The target is the 50S ribosomal protein L18e from an unclassified Candidatus Micrarchaeota.

Target sequence: MALKIKSDNIVKKGEIISLVKRKLGAGRRLAALLNRPKRKGAGVNLWKIGKNSKQGDVVAVPGKVLSAGELSHSVTVAAFAFSAGAKQKLEKAGCKCIALSQLGEKELKAAKIII

Starting antibody Fv, each chain numbered sequentially from its first residue: VH: DVQLQESGPSLVKPSQTLSLTCSVTGDSVSSGFWSWIRKFPGNRLEYMGYVLGDENTYYNPSLKSRISITRDTSKNQYYLDLNSVTTEDTATYYCANLNRGYWGQGTLVTVSA VL: DIVLTQSPATLSVTPGNSVSLSCRASQSVSDYVHWYQQKSHESPRLLIKYGSNLESGIPSRFRGRGRGTRFRLSINSVETEDFGMYFCQQSYNLLETFGGGTKLEIK

A model of the two together, with the target as the first chain:
Amino acid sequence: MALKIKSDNIVKKGEIISLVKRKLGAGRRLAALLNRPKRKGAGVNLWKIGKNSKQGDVVAVPGKVLSAGELSHSVTVAAFAFSAGAKQKLEKAGCKCIALSQLGEKELKAAKIII
Amino acid sequence: DVQLQESGPSLVKPSQTLSLTCSVTGDSVSSGFWSWIRKFPGNRLEYMGYVLGDENTYYNPSLKSRISITRDTSKNQYYLDLNSVTTEDTATYYCANLNRGYWGQGTLVTVSA
Amino acid sequence: DIVLTQSPATLSVTPGNSVSLSCRASQSVSDYVHWYQQKSHESPRLLIKYGSNLESGIPSRFRGRGRGTRFRLSINSVETEDFGMYFCQQSYNLLETFGGGTKLEIK
């Protein structure tokens, strides 16, 4: 499958390419979502992650995680980017923050995609 | 404040299981990523893995067949079991919560015949 | 595995002088690099998160910078309490890795 990459951000291009190379449908879905035009790429705030996840979940955000809201449970959050406030709050809540392309096969299969 | 303390044997024979306990005060092991890290002679650090809940663990692939990390929320402790040790497993073992910056003081475990 | 290479292995400095320590990643890790100090017989102490964010309680003479594959820790006007071991760590993925360390010692 040839995905037409629309971003001129070299880091984002690399992440999209890495995700497309996965042989899992979730990888292709994340790549397509990350490849959206900038005008559609609203960030995802913590309250939305909290509402749509529970302890031990793997959450995949194909975009930027923003700092509004709180989490009271521990999840792994994989995203393209995090605001400084979001990183601080997530770590205080006992969450892990990793790069989106760095989800292993096990984590990618189990991931909840939040947009 | 939060304190992590390793306990267990300081000497283990080859082929045995190394078993360590981390006792946590000031925070609960029921939430968060609770890890084991070891420091070999020569100061090389190796991340061993974490436990998050009874079902959610992550293990360094180089140790996956030998390692188990578990917890007991009623005692507020978590544990390392490393099977089939060799002299190359001699190291200082730390329990840690890296996200929150907590480290134990470390415990030296020597594997010797 | 993402390999972190620290240099130099040992850095001798007279107190009052400034130093810079290097950490290089084998692949881009964005800003997911953290710096620790470890003195003899002590637990590691977190200094810098995410390349440049100074932890609460850490003196402002410590400064981190870098993104991608190249990271540096600077200590402006080294004090006698600063001697010890320094290492970098990456959290870009779940298999976190550490640099080999730089020993900061008195000249």
């Amino acid at each position: 499958m040839a995905l037409k990459i629309k971003s001129d951000n070299i880091v984002k291009k690399g992440e999209i390419i890495s995700l497309v190379k996965r042989k899992l449908g979730a990888g292709r879905r994340l790549a397509a979502l990350l490849n959206r035009p900038k005008r559609k790429g609203a960030g995802v705030n913590l309250w939305k992650i909290g509402k749509n996840s529970k302890q031990g979940d793997v959450v995949a955000v194909p975009g930027k995680v923003l700092s509004a809201g709180e989490l009271s449970h521990s999840v792994t959050v994989a995203a393209f980017a995090f605001s400084a406030g979001a990183k601080q709050k997530l770590e205080k809540a006992g969450c892990k923050c990793i790069a989106l392309s760095q989800l292993g096969e096990k984590e990618l299969k189990a991931a909840k995609i939040i947009i | 404040d939060v304190q992590l303390q390793e306990s267990g044997p300081s000497l283990v024979k080859p082929s045995q299981t190394l078993s360590l306990t981390c006792s946590v005060t000031g925070d609960s092991v029921s939430s968060g990523f609770w890890s084991w890290i070891r420091k070999f002679p020569g100061n090389r650090l190796e991340y061993m893995g974490y436990v998050l809940g009874d079902e959610n663990t992550y293990y360094n692939p180089s140790l996956k067949s030998r390692i188990s990390i578990t917890r007991d929320t009623s005692k507020n402790q978590y544990y390392l079991d490393l099977n089939s040790v060799t002299t190359e497993d001699t190291a200082t073992y730390y329990c840690a919560n890296l996200n929150r910056g907590y480290w134990g003081q470390g415990t030296l475990v020597t594997v010797s015949a | 595995d993402i390999v972190l290479t620290q240099s130099p292995a040992t850095l001798s400095v007279t107190p009052g002088n400034s130093v810079s320590l290097s950490c290089r990643a084998s692949q881009s890790v964005s800003d997911y690099v953290h710096w620790y100090q470890q003195k003899s017989h002590e637990s590691p102490r977190l200094l810098i998160k995410y390349g440049s964010n100074l932890e609460s309680g850490i003196p402002s003479r410590f400064r981190g910078r870098g993104r991608g594959t190249r990271f540096r820790l600077s200590i402006n006007s080294v004090e006698t309490e600063d001697f010890g071991m320094y290492f970098c760590q990456q959290s870009y993925n779940l298999l976190e890795t550490f640099g080999g360390g730089t020993k900061l010692e008195i000249k």

The structures described here, and the direction of every change in binding, are computed predictions that no measurement has confirmed.

The first variant carries one change, light-chain N93->G in CDR-L3. It is predicted to stabilize the complex, and it becomes the current lead. N93 hydrogen-bonds to target Q102 and rests against it; G93 has no side chain to do either and only grazes target I98 and Q102. Light-chain Y32 gains contact with target K87, while heavy-chain R100 loses its hydrogen bond to the backbone of target K92. The contacts alone do not account for the gain, though a small residue may relieve crowding here.

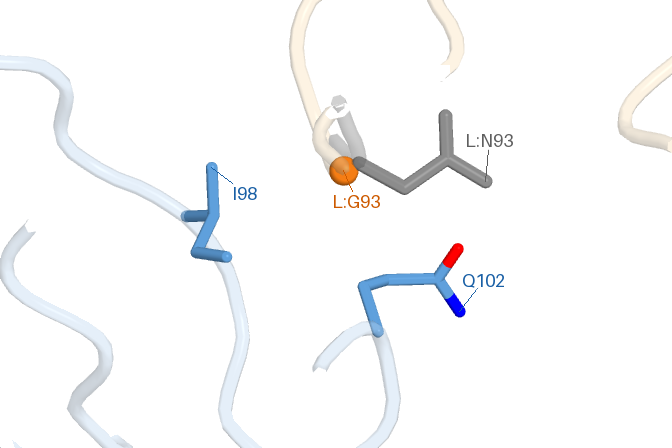
Light-chain N93->G, with the old side chain in gray, the new residue in orange and target I98 and Q102 in blue. Here and below, any dashes link polar atoms that lie close in one sampled model; the description keeps to bonds found in a majority of the models.

The next variant, light-chain Y50->E/Y92->T, alters CDR-L2 and CDR-L3 together. It is predicted to destabilize the complex strongly, and the current lead stays in place. Y50 lies against target K87 and E91 and hydrogen-bonds to E91. E50 still touches K87, but its negative charge now sits close to that of E91, and this repulsion probably contributes to the loss. At position 92, threonine keeps the backbone-to-backbone hydrogen bond with target A99 but gives up the tyrosine's contact with A99 and Q102. The two effects are not separated.

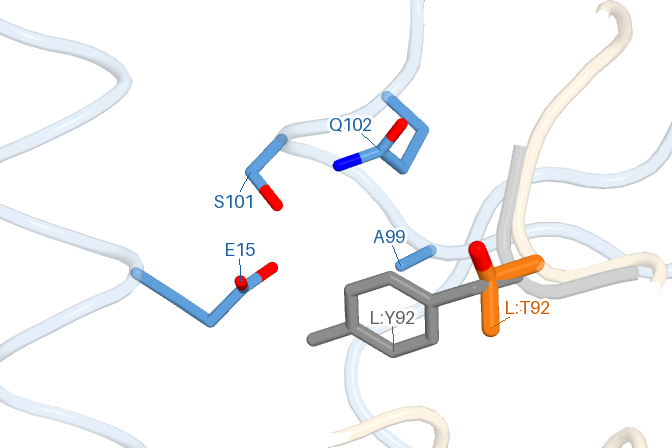
Light-chain Y92->T beside target E15, A99, S101 and Q102.

Heavy-chain S30->E/F33->V places two changes in CDR-H1. The predicted effect is strongly negative, and neither change is kept. In the current lead, the backbone of S30 hydrogen-bonds to target Q55, and the ring of F33 covers target V75, G94, C95 and K96. The model does not settle on a reliable placement for the variant, so its contacts cannot be itemized. Valine is smaller than phenylalanine and not aromatic, so it probably covers this surface less well, but the share owed to E30 is unknown.

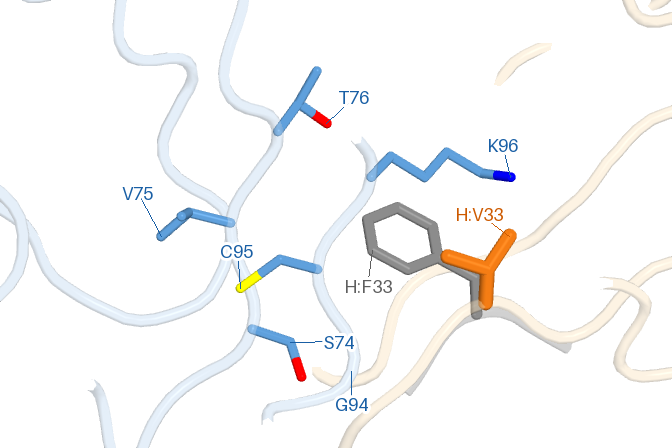
Heavy-chain F33->V, laid onto the earlier design's pose, near target S74, V75, T76, G94, C95 and K96.

Heavy-chain L52->R is a single change in CDR-H2. It is computed to be highly unfavorable, so L52 remains. The leucine sits against target G56 and S74, a small, uncharged patch. With arginine the predicted binding arrangement is no longer dependable, and no replacement contacts can be read from it. Because nothing else changes, the loss belongs to this substitution; a long, charged side chain is probably a poor stand-in for a compact nonpolar one.

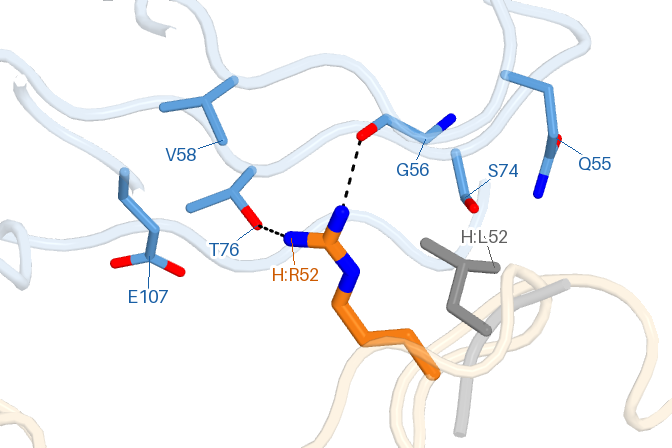
Heavy-chain L52->R with target Q55, G56, V58, S74, T76 and E107.

Heavy-chain S31->A removes a hydroxyl group from CDR-H1. Predicted affinity is essentially unchanged, and the current lead is retained. Serine and alanine alike make only marginal contact with target Q55 and S74, so the hydroxyl appears to do little at this edge of the interface. Heavy-chain N56 picks up a hydrogen bond to the backbone of target G56, with no clear benefit to the predicted outcome.

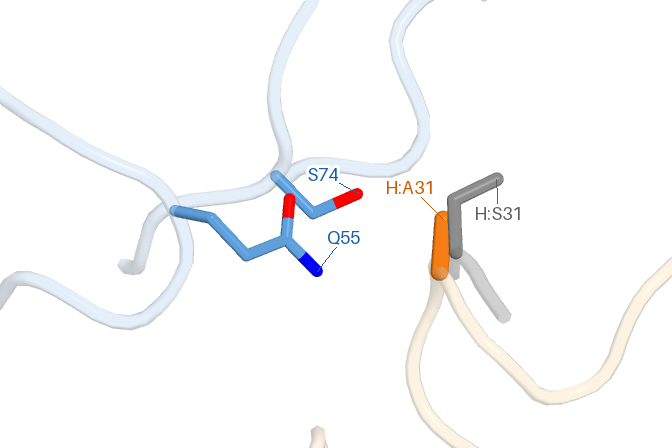
Heavy-chain S31->A next to target Q55 and S74.

Light-chain D31->E/L94->Y changes CDR-L1 and CDR-L3. This pair is expected to hurt binding badly, and it is not carried forward. D31 forms a salt bridge with target K87, and L94 nestles against target I98 and E107. The variant has no trustworthy predicted pose, so the fate of these contacts is unclear. Glutamate preserves the charge but is longer, and tyrosine is bulkier than leucine; a poorer fit is plausible at either position, and the pair does not show which matters more.

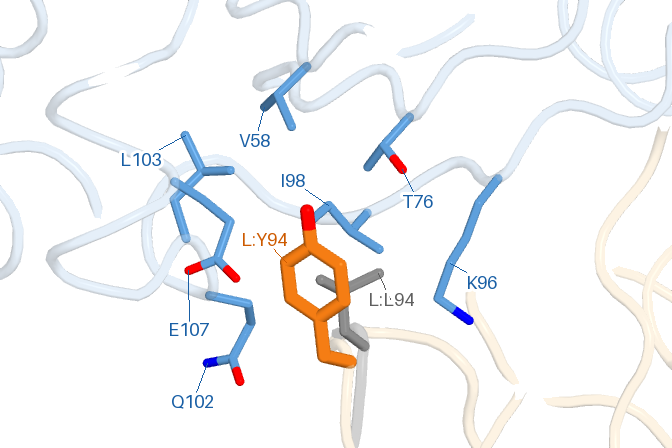
Light-chain L94->Y among target V58, T76, K96, I98, Q102, L103 and E107.

Heavy-chain F33->H/light-chain Y32->F alters CDR-H1 and CDR-L1 at once. The predicted effect is positive, and both changes enter the current lead. H33 gives up contact with target V75 but stays against C95 and K96, and it adds hydrogen bonds to target T76 and to the backbone of G94. F32 keeps its place against target F82 and C97 while losing contact with K87 and I98. Light-chain L94 also reaches target K96, and heavy-chain N56 hydrogen-bonds to the backbone of G56. Histidine's mix of ring and polar groups plausibly suits its site, but the gain cannot be assigned to either change.

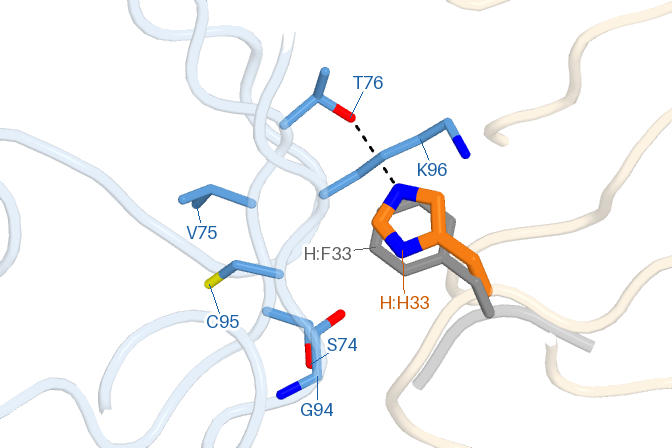
Heavy-chain F33->H with target S74, V75, T76, G94, C95 and K96.

The variant heavy-chain T57->I/light-chain G93->R is predicted to leave affinity about where it was, and the current lead does not change. The backbone of T57 hydrogen-bonds to target K106, whereas I57 has no lasting contact. R93 forms a salt bridge with target E15, as opposite charges allow, and lies along Q102. Elsewhere, heavy-chain H33 loses its hydrogen bond to target T76 and its contact with C95, and light-chain Y92 moves off Q102. Gains and losses may roughly cancel.

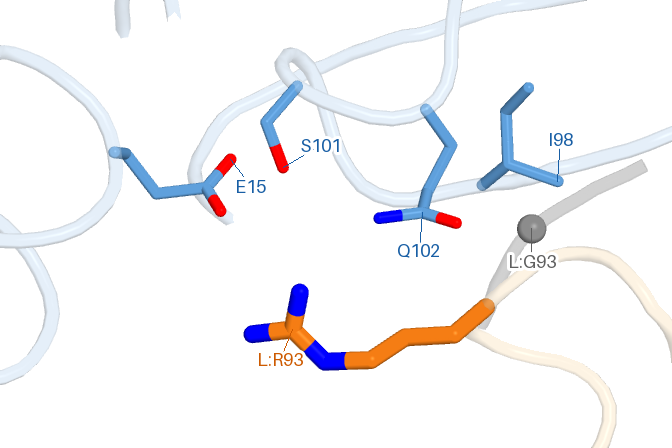
Light-chain G93->R with target E15, I98, S101 and Q102.

Heavy-chain Y50->R/light-chain Y92->S affects CDR-H2 and CDR-L3. It is computed to be strongly unfavorable and is set aside. Heavy-chain Y50 rests on target K96; R50 leaves that residue and only brushes T76, perhaps because two positive charges repel. Light-chain Y92 hydrogen-bonds to target E15 and covers A99 and Q102, while S92 retains only the backbone-to-backbone hydrogen bond with A99. The heavy chain also loses the S30 backbone hydrogen bond to Q55, the H33 hydrogen bond to T76 and the L52 contact with G56. How much each change contributes is unresolved.

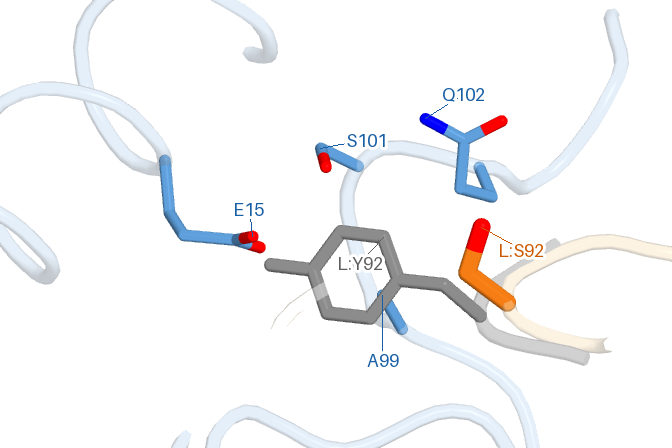
Light-chain Y92->S near target E15, A99, S101 and Q102.

Heavy-chain D54->E/light-chain Y50->W combines changes in CDR-H2 and CDR-L2. Predicted affinity is higher, and the pair joins the current lead. Heavy-chain position 54 has no steady target contact with either acid. W50 keeps everything Y50 does, lying against target K87 and E91 and hydrogen-bonding to E91, and light-chain F32 regains contact with I98. Tryptophan's larger aromatic surface may help, though the contact pattern hardly changes and the pair is not tested apart.

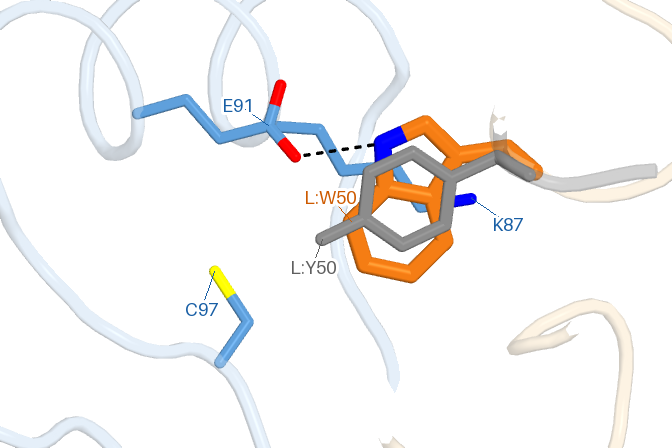
Light-chain Y50->W with target K87, E91 and C97.

Heavy-chain Y58->W, in CDR-H2, is predicted to have next to no effect, and the current lead stands. Both aromatic residues touch target E107 only lightly. The larger ring gains no firmer contact, which probably reflects a position at the margin of the interface.

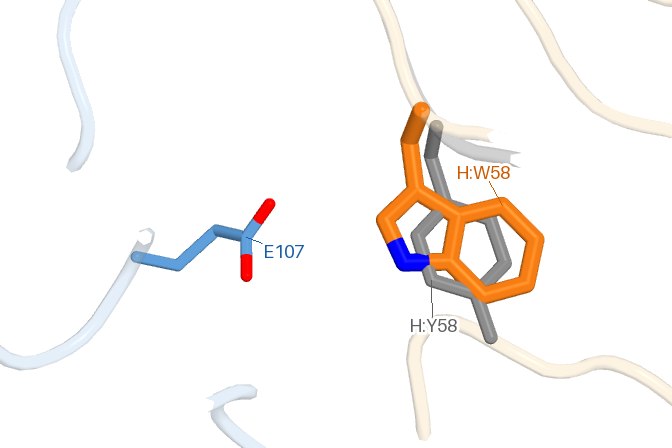
Heavy-chain Y58->W beside target E107.

Heavy-chain L52->V/light-chain G93->W is expected to hurt, by a plain but not drastic margin, and the current lead is unchanged. L52 now contacts target V75 as well as G56 and S74; the shorter V52 keeps G56 and S74 but loses V75, which heavy-chain H33 comes to touch instead. W93 lies against target Q102, where G93 has only slight contact. Valine probably fills the space less fully than leucine, but the tryptophan could equally be responsible.

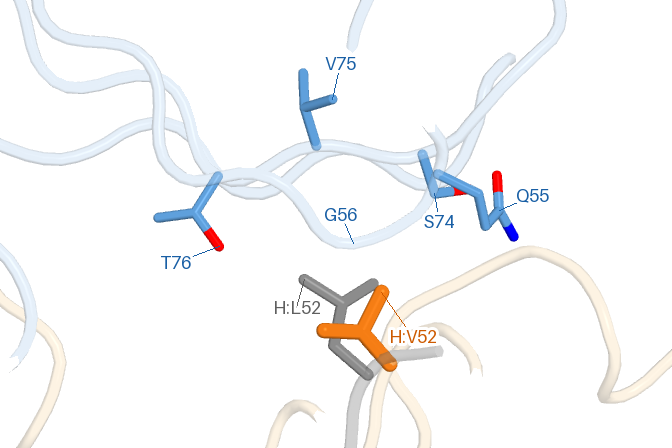
Heavy-chain L52->V with target Q55, G56, S74, V75 and T76.

Light-chain G93->L tests the same CDR-L3 position alone. It is predicted to destabilize the complex severely, and glycine stays. The model gives no dependable placement, so even the light contacts of G93 with target K96, I98 and Q102 have no reliable counterpart. The loss belongs to leucine itself. Its nonpolar bulk may suit this spot poorly, but size cannot be the whole story, since the longer, charged arginine is tolerated in the variant that carries it.

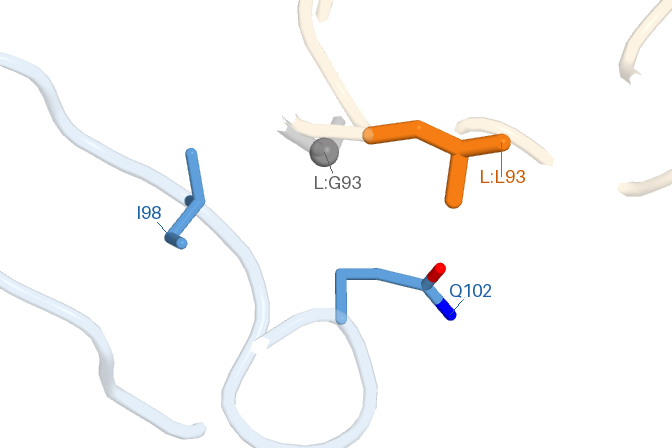
Light-chain G93->L with target I98 and Q102.

Light-chain F32->V/L94->S shrinks two side chains, in CDR-L1 and CDR-L3. The predicted effect is heavily negative, and neither change is adopted. F32 sits against target F82, C97 and I98, while V32 finds no steady partner. L94 covers target K96, I98 and E107; S94 exchanges that coverage for a hydrogen bond to E107. The backbone hydrogen bond from heavy-chain T57 to target K106 disappears too. Lost nonpolar contact is the likely reason, with the two positions sharing it in unknown proportion.

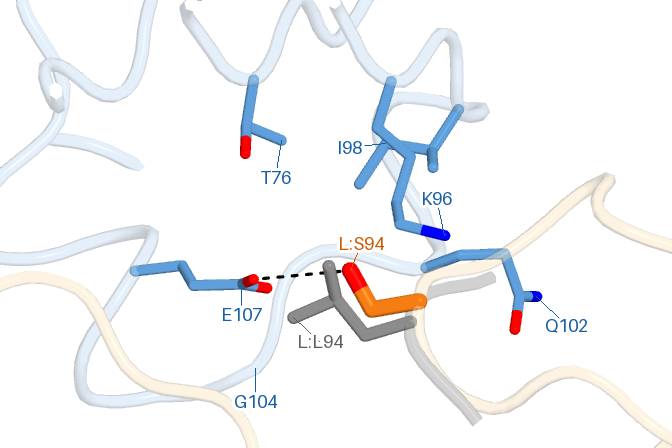
Light-chain L94->S near target T76, K96, I98, Q102, G104 and E107.

Light-chain D31->I/L94->D in effect swaps the character of the two positions, acidic for nonpolar and nonpolar for acidic. It is computed to be very unfavorable, and the current lead persists. Isoleucine cannot form the salt bridge that D31 makes with target K87, and aspartate puts a charge where L94 lies against target K96, I98 and E107. The predicted pose is too uncertain to show what replaces these contacts. The mismatch in charge and polarity is a reasonable explanation, but it does not divide the loss between the changes.

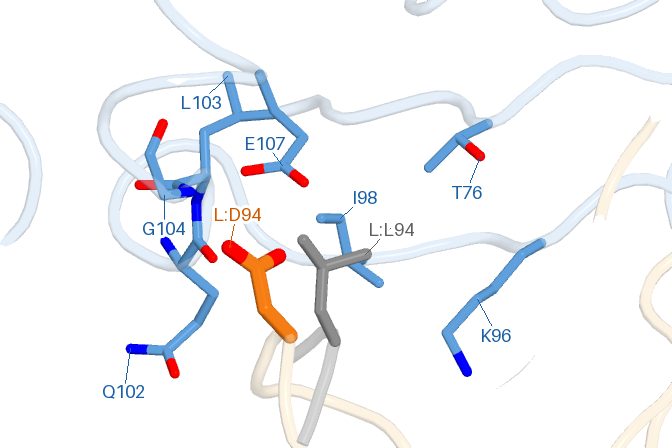
Light-chain L94->D, laid onto the earlier design's pose, with target T76, K96, I98, Q102, L103, G104 and E107.

Heavy-chain Y58->T/light-chain Y92->W is predicted to be close to neutral, and the current lead is kept. T58 grazes target E107 much as Y58 does. W92 loses the hydrogen bond to target E15 and the contact with Q102, but it reaches F80, F82 and I98, stays against A99 and preserves the backbone-to-backbone hydrogen bond there. Heavy-chain H33 loses its hydrogen bond to T76 and its contact with C95, while heavy-chain N56 gains a hydrogen bond to T76. New aromatic contact probably offsets the lost polar contact.

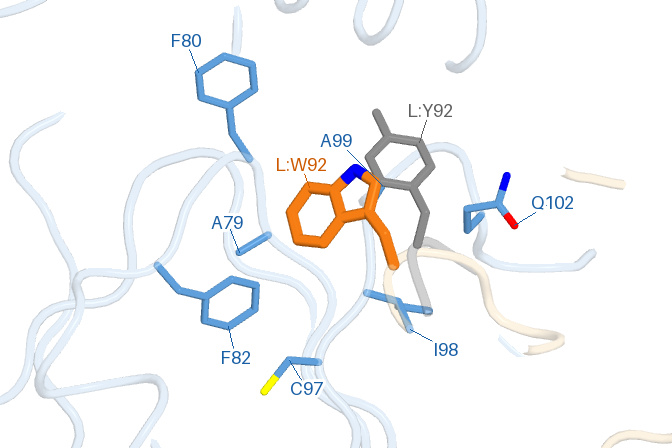
Light-chain Y92->W, from the variant that also carries heavy-chain Y58->T, with target A79, F80, F82, C97, I98, A99 and Q102.

Light-chain Y92->W alone also leaves predicted affinity about the same, and it does not displace the current lead. The exchange recurs: contact with target F80, F82, I98 and A99 in place of the hydrogen bond to E15 and the contact with Q102. Heavy-chain H33 again loses T76 and C95, and L52 moves off G56, while light-chain W50 gains contact with Q88. Tryptophan is thus tolerated without help from position 58, plausibly because it remains a large aromatic.

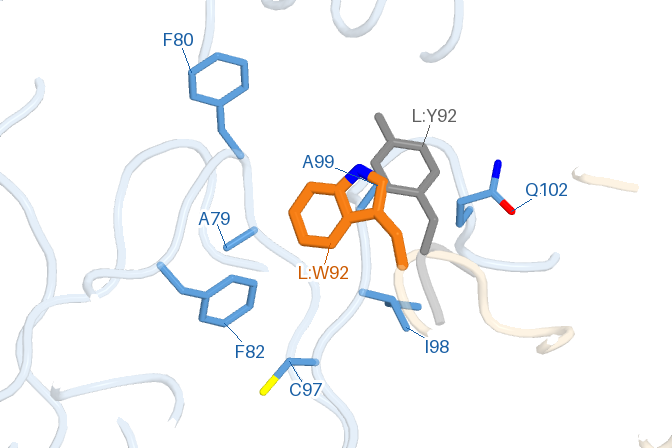
Light-chain Y92->W as a single change, with target A79, F80, F82, C97, I98, A99 and Q102.

The overall best design is the lead established by heavy-chain D54->E/light-chain Y50->W. It also carries heavy-chain F33->H and light-chain N93->G and Y32->F, and its predicted affinity is far higher than that of the starting antibody.

Final design: VH: DVQLQESGPSLVKPSQTLSLTCSVTGDSVSSGHWSWIRKFPGNRLEYMGYVLGEENTYYNPSLKSRISITRDTSKNQYYLDLNSVTTEDTATYYCANLNRGYWGQGTLVTVSA VL: DIVLTQSPATLSVTPGNSVSLSCRASQSVSDFVHWYQQKSHESPRLLIKWGSNLESGIPSRFRGRGRGTRFRLSINSVETEDFGMYFCQQSYGLLETFGGGTKLEIK

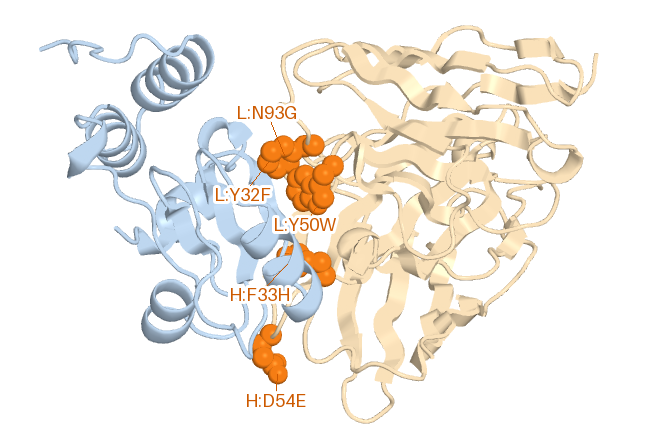
The whole final complex, with the target in pale blue, the binder in pale orange and the side chains that differ from the start as orange spheres.

The predictions favor a binder that matches a mixed surface of nonpolar strand residues flanked by charged helices. On the light chain, position 32 favors an aromatic residue against target F82, C97 and I98, and position 94 favors leucine: tyrosine, serine and aspartate all accompany large predicted losses there, though always with a second change. Position 50 favors a large aromatic beside target K87 and E91, and an acid near E91 is best avoided. Position 92 accepts tyrosine or tryptophan, while the small residues threonine and serine appear only in variants that fare much worse. Aspartate at position 31 pairs with K87, and both replacements occur in failing pairs. Position 93 favors glycine; leucine is clearly disfavored, tryptophan is doubtful and arginine is tolerated.

On the heavy chain, position 52 favors leucine and strongly disfavors arginine. Position 33 favors an aromatic ring, with histidine adding polar contacts to T76 and G94, and position 50 favors tyrosine over a positive charge facing K96. Positions 31 and 58 have little predicted influence. Light-chain K49 and E96, which form salt bridges with target E91 and K96, and heavy-chain N99, which hydrogen-bonds to the backbone of C95, are never varied; keeping them is prudent, but their importance is untested.